A methionine on a helix of the target, a PD-(D/E)XK nuclease domain-containing protein from Prevotellaceae, lay at the centre of the site covered by the starting nanobody. Nothing here rests on a measurement, as every structure and every effect on binding was predicted.

Target sequence: MTDSYIVELKYCKSNTSDSQVQQLFRDAAAQVSRYAESNMVKELVKTTILHKLVVVYRGVDMVLCEELLEQ

Starting nanobody: QVQLVESGGGLVQAGGSLRLSCAASGYTSALQVMGWFRQAPGKEREGVAAMFTVVGFGLYADSVKGRFTISRDKGKNTVYLQMDSLKPEDTATYYCAAEDFANGGGGRQHWGQGTQVTVSS

Predicted complex (target, then binder):
């Protein structure tokens, strides 16, 4: 397998609102995008497909698992 | 500034193991990634493994996946490279590298002086 992954996991309480979950996702997505801009990471994975994933748990439920598309 | 000091290199038989260490000192709170690169004589430097300072998973070059493991000491800015099942083609100078967090772009890179790993057949 030649693919590489950066994964950001976020956790929030079970009573977190849907709009708060979406804000947490947006913050996590920005964080993963900053990680993917690292020149050290680019040198390491230059010849592989890099997947950027955000996963959000609310309580024990996975409520988001999204791959960020290349801009 | 940030200083990186590598240790743990040496001579080992093929199939053997070594563990490299890299200690970071100075202004380390801004570091976002630490990792290892290597360069054999006459070859281009290549990435080996990297680890983000906030999350505990690593990225690996295909040539070392399943054989090398990057890890980090909690509470210290020290990263380790456990190298198992070593092959003669792993022979190289191994450099620790770190990169600062930078808003809006890539950060400044910091490099150690290198430690020699020699794998005899």
């Amino acid at each position: 397998m030649t693919d590489s992954y950066i994964v950001e996991l976020k956790y929030c309480k079970s009573n977190t609102s849907d709009s708060q979950v979406q804000q947490l996702f947006r913050d996590a997505a920005a964080q993963v995008s900053r990680y993917a801009e690292s020149n050290m990471v680019k040198e390491l994975v230059k010849t592989t497909i890099l997947h950027k994933l955000v996963v959000v748990y609310r309580g024990v439920d996975m409520v988001l698992c999204e791959e960020l598309l290349e801009q | 500034q940030v200083q990186l000091v590598e240790s743990g290199g040496g001579l080992v038989q093929a199939g053997g193991s070594l563990r490299l260490s890299c200690a970071a000192s100075g202004y380390t709170s801004a570091l976002q990634v630490m990792g290892w690169f290597r360069q054999a004589p006459g070859k281009e430097r290549e990435g080996v493994a990297a680890m983000f300072t906030v999350v505990g998973f690593g990225l690996y070059a295909d040539s070392v996946k399943g054989r090398f493991t990057i890890s980090r000491d909690k509470g210290k800015n020290t990263v380790y490279l456990q190298m198992d099942s070593l092959k003669p083609e792993d022979t190289a100078t191994y450099y620790c590298a770190a990169e600062d967090f930078a808003n809006g772009g890539g950060g400044r890179q910091h490099w150690g002086q290198g430690t020699q790993v020699t794998v005899s057949s």

That methionine, target M40, was surrounded by binder V33, F37, A97, E99 and Q109 (numbered sequentially, not by an antibody scheme). CDR2 met target I6 and V7 on a strand and Y35, V41 and L44 on helices, while binder R45 formed a salt bridge with target E43. All substitutions below were in the binder.

With V to I at position 55, F to L at position 101 and G to N at position 107, the first mutant was predicted to hold the target more firmly. In CDR2, I55 rested against target E8 and Y35, where valine had only grazed E8. In CDR3, residue 101 moved from target R34 to Y35 and S38, and N107 came within reach of target E37 through N39. A closer aliphatic fit around Y35 may explain the gain. This mutant became the parent sequence.

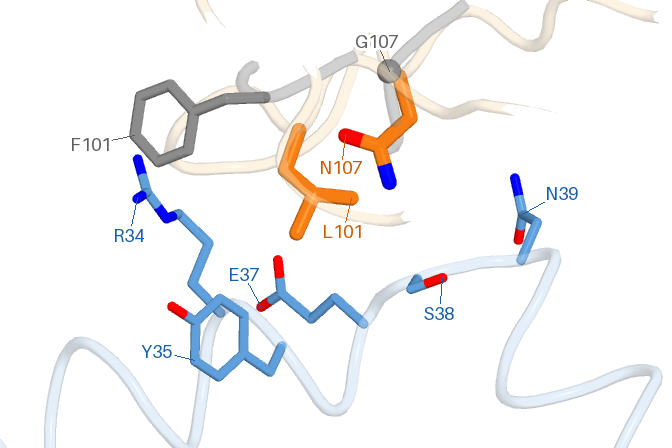
F to L at position 101 and G to N at position 107, with old side chains gray, new ones orange, and target R34, Y35, E37, S38 and N39 blue. Here and below, any dashes link polar atoms that lie close in one sampled model; the text goes by what most predictions agree on, which may be fewer bonds.

Changing N to Y at position 103 and Q to Y at position 109 left a weaker predicted binder. In the parent sequence, these CDR3 residues brushed target R34 and lay against target M40, respectively. Two added rings may have crowded the loop, but the mutant could not be placed reliably.

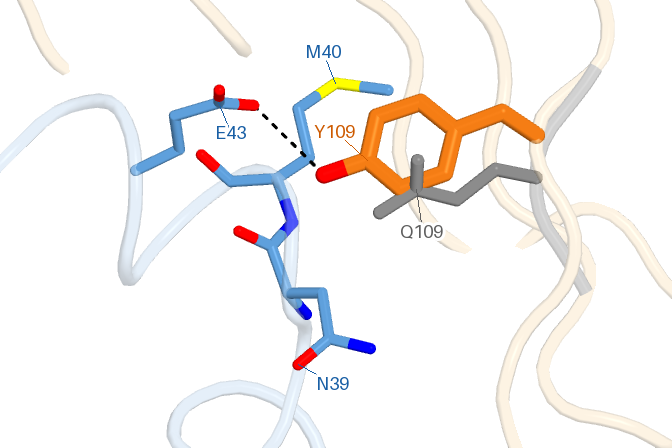
Q to Y at position 109, beside target N39, M40 and E43.

With A to R at position 98, L to V at position 101 and Q to R at position 109 in place, the modelled binder plausibly bound worse. Its position on the target was uncertain. Valine may have fallen short of leucine's contacts with target Y35 and S38, and both arginines put charge where the parent sequence met the hydrophobic target M40.

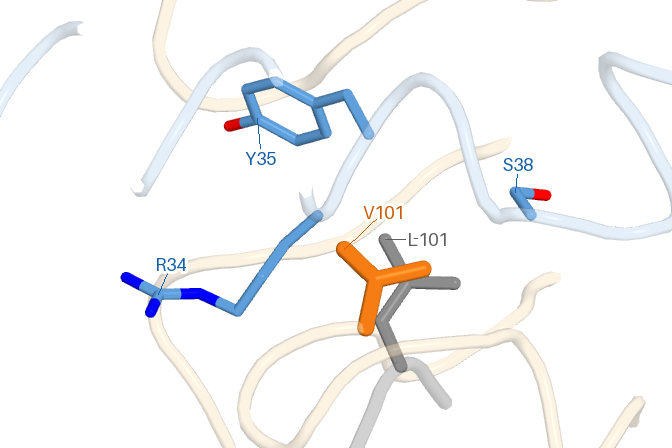
L to V at position 101, with target R34, Y35 and S38.

Where A to L at position 97, A to E at position 102 and N to R at position 107 were made, predicted affinity slipped. No dependable complex emerged. Binder A97 had sat directly against target M40, so leucine may have lacked room, though the other two CDR3 changes could also have been responsible.

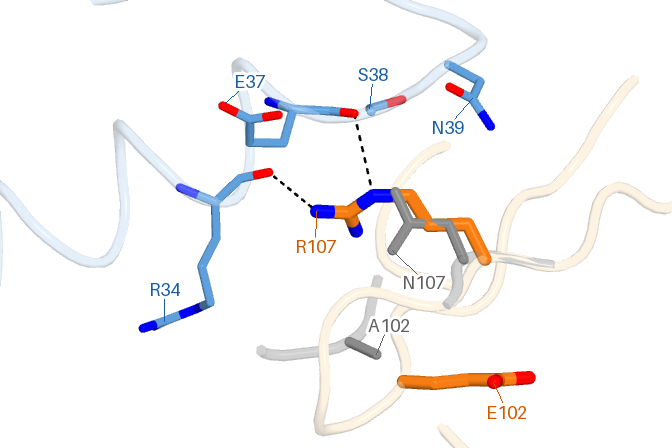
N to R at position 107 and A to E at position 102, near target R34, E37, S38 and N39.

With Q to Y at position 32, I to R at position 55 and Q to N at position 109, the binder was expected to grip less firmly. Arginine replaced a compact hydrophobic contact with target E8 and Y35, and asparagine shortened a side chain that had reached target M40. Lacking a trustworthy pose, the mutant left the cause open.

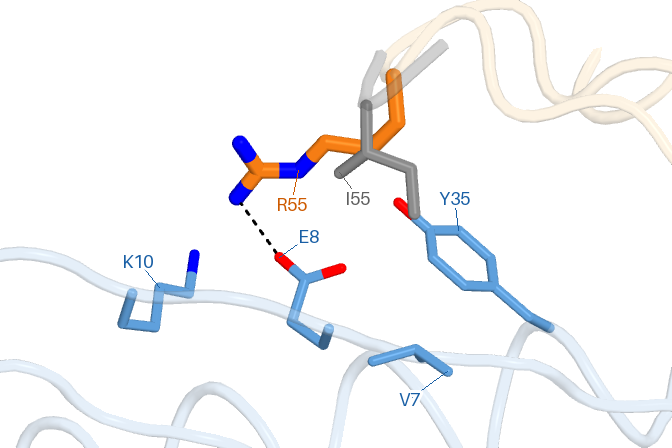
I to R at position 55, with target V7, E8, K10 and Y35.

Substituting G to A at position 35, A to V at position 50 and L to M at position 59 left an about equally good binder in the prediction. In CDR2, V50 filled space against target M40 and L44, and M59 added target I6 to leucine's contact with V41. The extra hydrophobic contact brought no net benefit, and the parent sequence was kept.

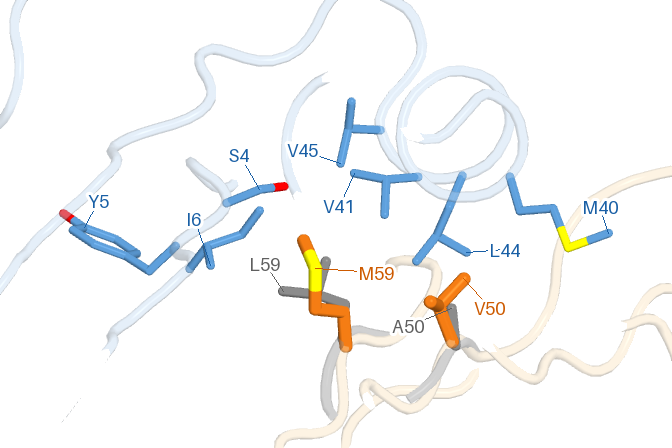
L to M at position 59 and A to V at position 50, among target I6, M40, V41 and L44.

Given V to G at position 54 and F to N at position 57, the modelled binder plausibly bound better. Binder F57 had lain across target Y5, I6 and V7, whereas N57 hydrogen-bonded to the backbone of Y5 and V7. An exposed strand edge offers donors and acceptors that an amide can satisfy and a phenyl ring cannot. G54 traded a light touch on target Y35 for one on E8, and binder L59 gained target I6. Both substitutions entered the parent sequence.

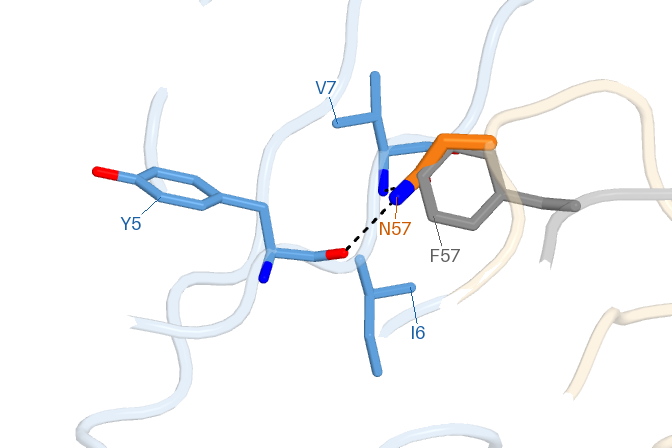
F to N at position 57, along target Y5, I6 and V7.

Where Q to D at position 32, G to S at position 58 and Q to F at position 109 were made, computed affinity was roughly preserved. In CDR1, residue 32 exchanged contact with target Y35 for a salt bridge to R34. F109 settled against target N39 and M40, while S58 made no lasting contact. Losses elsewhere, including the bridge from binder R45 to target E43, may have offset the gains. The mutant was not adopted.

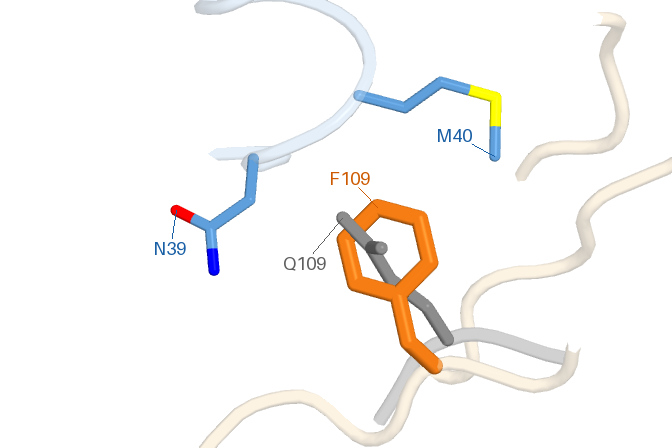
Q to F at position 109, beside target N39 and M40.

With A to Y at position 50 and E to H at position 99, the binder was predicted to hold less firmly. Binder E99 had hydrogen-bonded to target S38 and the backbone of N39 and M40. The mutant took a different pose, with both new rings on target Y57 and H99 also on target M62. Losing the carboxylate, adding bulk near target L44, or both may have displaced it.

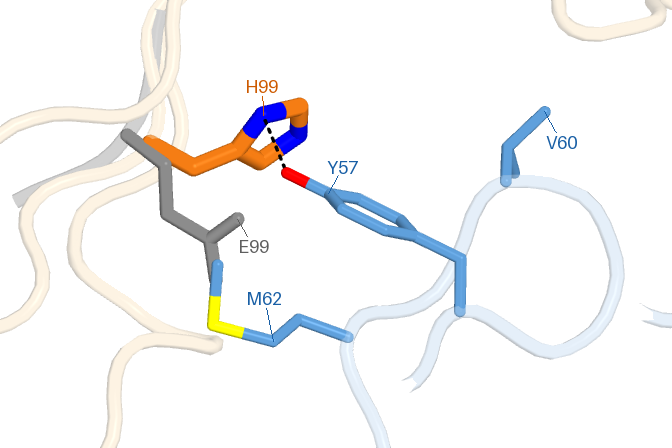
E to H at position 99, with the old binder laid onto the new pose beside target Y57, V60 and M62.

Changing Q to D at position 32, G to P at position 56 and Q to Y at position 109 left a weaker predicted binder. D32 again paired with target R34, P56 grazed target V7, and Y109 leaned on target M40. As with phenylalanine at 109, binder A97 lost its contact with M40, suggesting that a ring there competed for the methionine. Proline may also have strained the CDR2 loop.

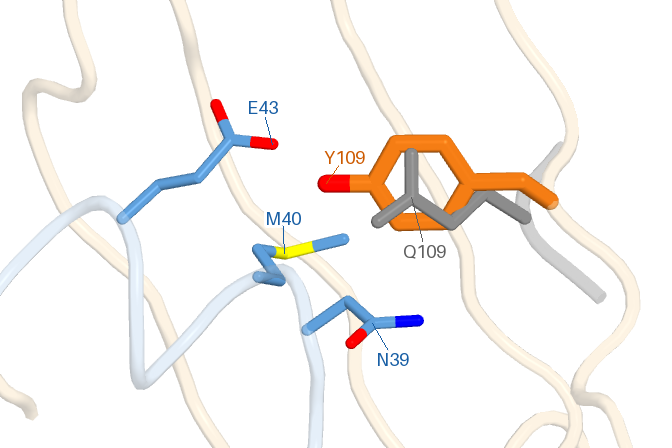
Q to Y at position 109, with target N39, M40 and E43.

With I to F at position 55 and E to L at position 99 in place, the modelled binder plausibly bound far worse. It had no reliable placement. Binder I55 had only skimmed target V7 and E8 in the parent sequence. The likelier cause was leucine's inability to make glutamate's hydrogen bonds, although the substitutions were not separated.

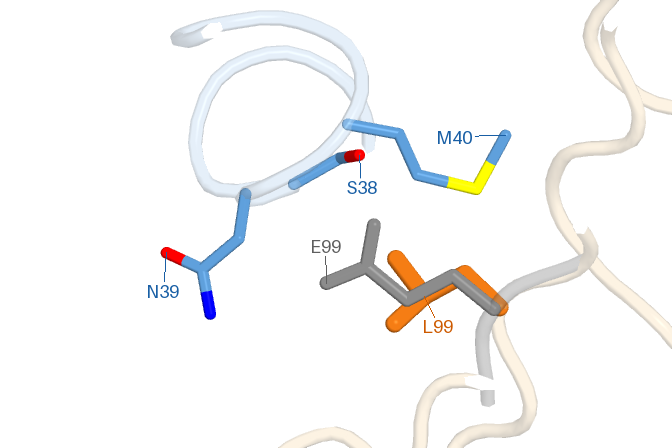
E to L at position 99, with the mutant laid onto the parent sequence's pose beside target S38, N39 and M40.

Where N to S at position 57, R to Y at position 108 and Q to E at position 109 were made, predicted affinity stayed about level. The shorter S57 gave up the bonds to the backbone of target Y5 and V7, while E109 gained a hydrogen bond to target N39, perhaps in compensation. Residue 108 had no persistent partner in either form. The parent sequence stood.

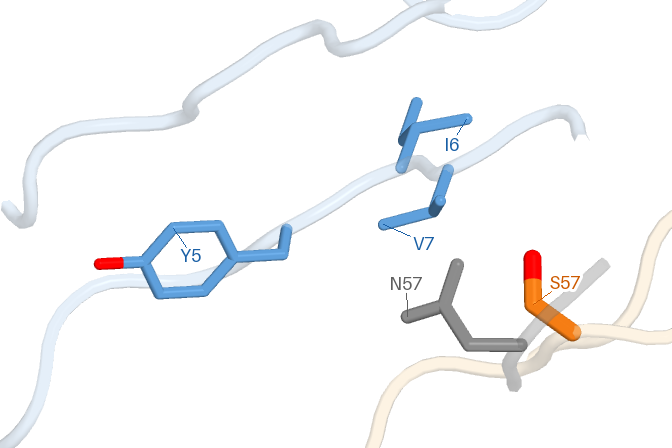
N to S at position 57, along target Y5, I6 and V7.

With M to L at position 34 and Q to D at position 109, the binder was computed to hold the target about as firmly. In CDR1, L34 brushed target M40 as methionine had, and D109 gave up only a faint contact with target N39 and M40. Glutamine at 109 apparently contributed little in this background. Neither substitution was kept.

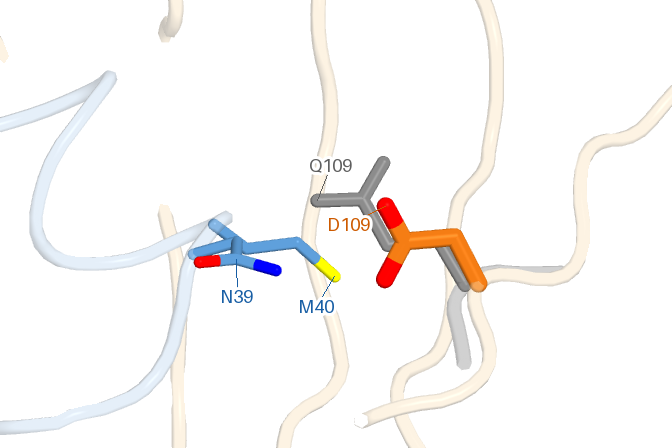
Q to D at position 109, near target N39 and M40.

Substituting G to D at position 54, L to H at position 59 and L to F at position 101 left a far weaker binder in the prediction. L59 had nestled among target Y5, I6 and V41, a hydrophobic patch probably ill suited to histidine. D54 may have been repelled by target E8, and F101 replaced a leucine fitted against target R34, Y35 and S38. No credible complex was available to distinguish these explanations.

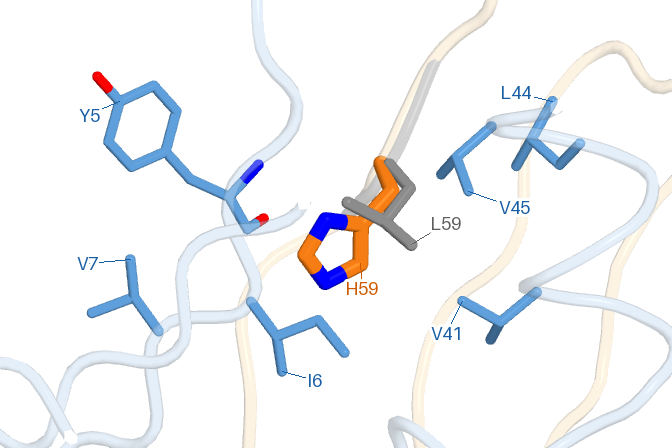
L to H at position 59, with the mutant laid onto the parent sequence's pose among target Y5, I6, V41 and L44.

Given T to Y at position 53, A to I at position 97 and E to L at position 99, the modelled binder plausibly bound much worse. Its placement was unresolved. Leucine again removed the group that bonded to target S38, N39 and M40. Larger side chains at 97, against target M40, and at 53, near target Q31 and Y35, may have added crowding.

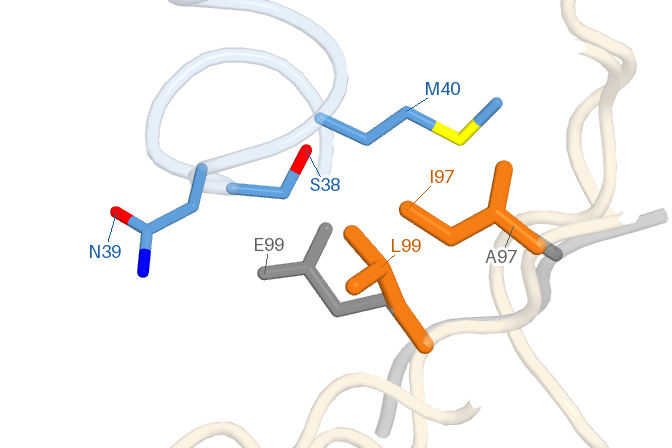
E to L at position 99 and A to I at position 97, with target S38, N39 and M40.

Where L to V at position 31 and M to Y at position 34 were made, predicted affinity climbed. The contacts did not explain it: residue 31 had no regular partner before or after, Y34 only skimmed target M40 like its predecessor, and binder V33 lost its contact with M40. An effect on the shape of CDR1 was possible. Both substitutions joined the parent sequence.

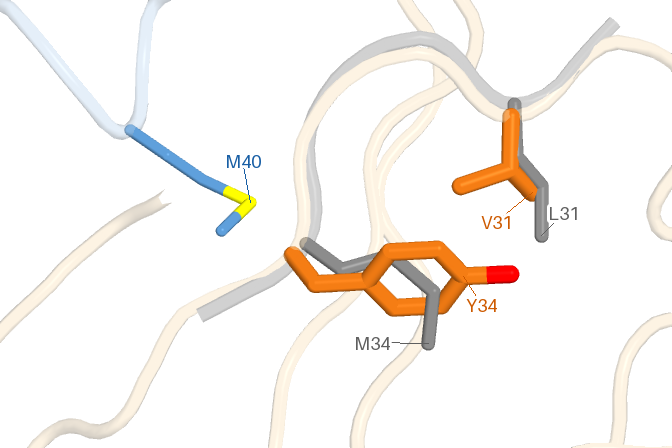
M to Y at position 34 and L to V at position 31, with target M40.

With N to D at position 57, L to I at position 59 and L to K at position 101, the binder was expected to hold less firmly. D57 lost the bonds to the backbone of target Y5 and V7, perhaps because aspartate lacks the amide's donor. K101 abandoned leucine's contacts with target R34, Y35 and S38. I59 kept target V41 and added L44, while binder I55 shifted from target L9 and Y11 to E8.

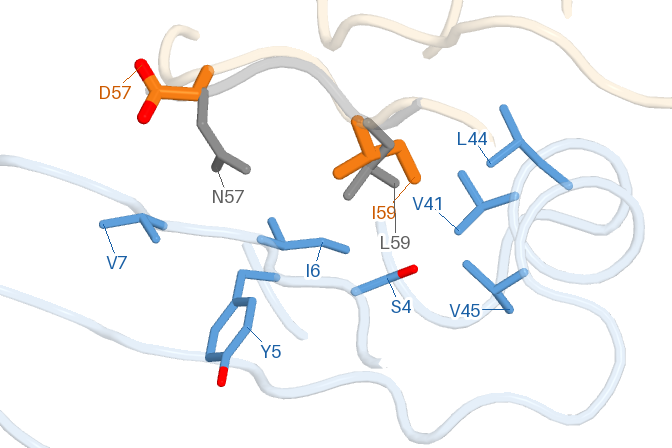
L to I at position 59 and N to D at position 57, among target Y5, I6, V7, V41 and L44.

Changing Q to D at position 32, G to D at position 56 and G to R at position 106 left a stronger predicted binder. D32 turned a glancing contact with target R34 into a salt bridge, while neither D56 nor R106 engaged the target consistently. Binder I55 moved from target L9 and Y11 to E8 and Y35, and binder N57 gained target I6. The same bridge had appeared in two mutants that did not improve, so the shift in CDR2 or the retention of binder Q109 may also have mattered. All three substitutions were carried forward.

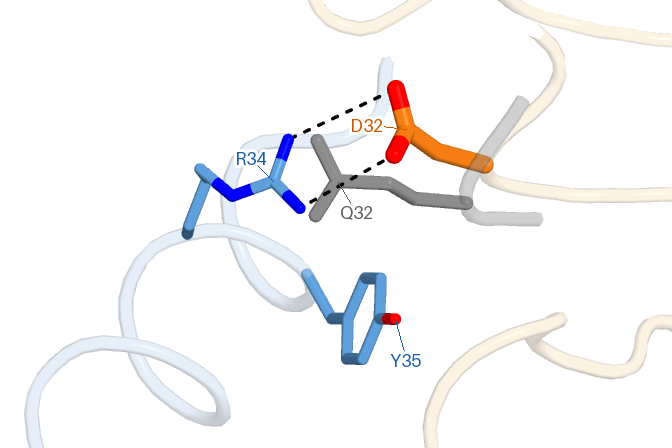
Q to D at position 32, beside target R34 and Y35.

With A to W at position 98 and E to Q at position 99 in place, the modelled binder plausibly bound far worse. Q99 still lay against target M40 but made none of glutamate's hydrogen bonds, and the bridge from binder D32 to target R34 disappeared. W98 touched M40 as lightly as alanine had. Since glutamine is close to glutamate in size, the charge appeared important, although tryptophan's bulk could also have distorted CDR3.

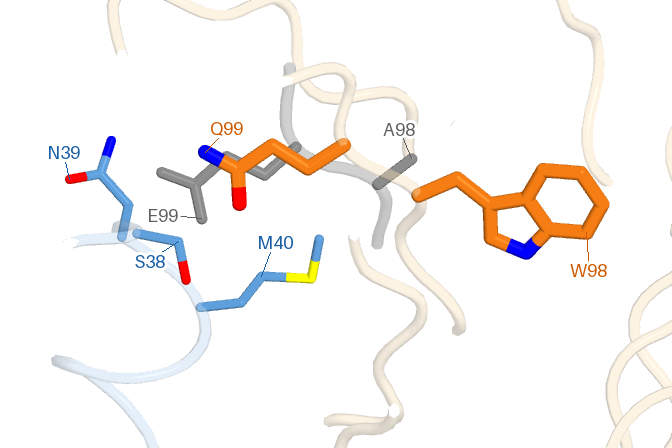
E to Q at position 99 and A to W at position 98, with target S38, N39 and M40.

The best design overall was the parent sequence that had acquired D32, D56 and R106, on top of V31, Y34, G54, I55, N57, L101 and N107. It was predicted to bind far better than the starting nanobody, with moderate confidence in its interface.

Final nanobody: QVQLVESGGGLVQAGGSLRLSCAASGYTSAVDVYGWFRQAPGKEREGVAAMFTGIDNGLYADSVKGRFTISRDKGKNTVYLQMDSLKPEDTATYYCAAEDLANGGRNRQHWGQGTQVTVSS

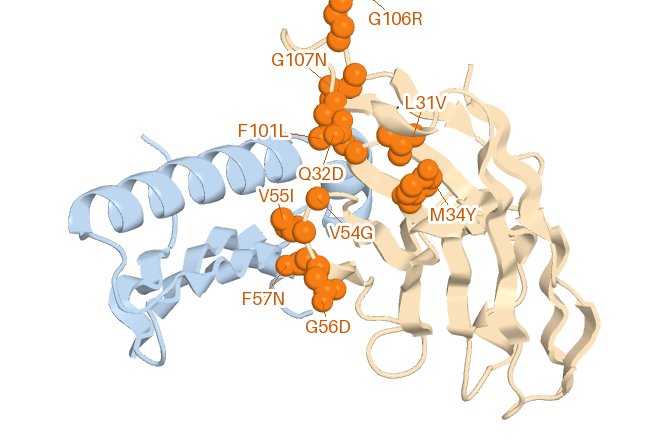
The whole final complex, with the target pale blue, the binder pale orange, and side chains that differ from the start as orange spheres.

The predictions favored a binder that surrounded target M40 with V33, F37 and a small A97, and that kept glutamate at 99. That carboxylate bonded to target S38 and the backbone of N39 and M40 at the start of a helix, where free amide groups suit a negative charge. Every mutant that replaced it fared worse, though each carried other substitutions. In CDR2, the models favored asparagine at 57 for the backbone of target Y5 and V7, hydrophobic F52 and L59 over target I6 and V41, and G54 and I55 beside target Y35. Leucine at 101 suited target R34, Y35 and S38, while salt bridges from binder D32 to target R34 and binder R45 to target E43 flanked the site. Framework D62 and K65 added hydrogen bonds to target T2.

The predictions argued against larger side chains at 97 and 98 and against polar or charged replacements for the hydrophobic residues at 55, 59 and 101, although these too were only seen in combination. No mutant with a substitution at 109 was predicted to improve on its parent sequence.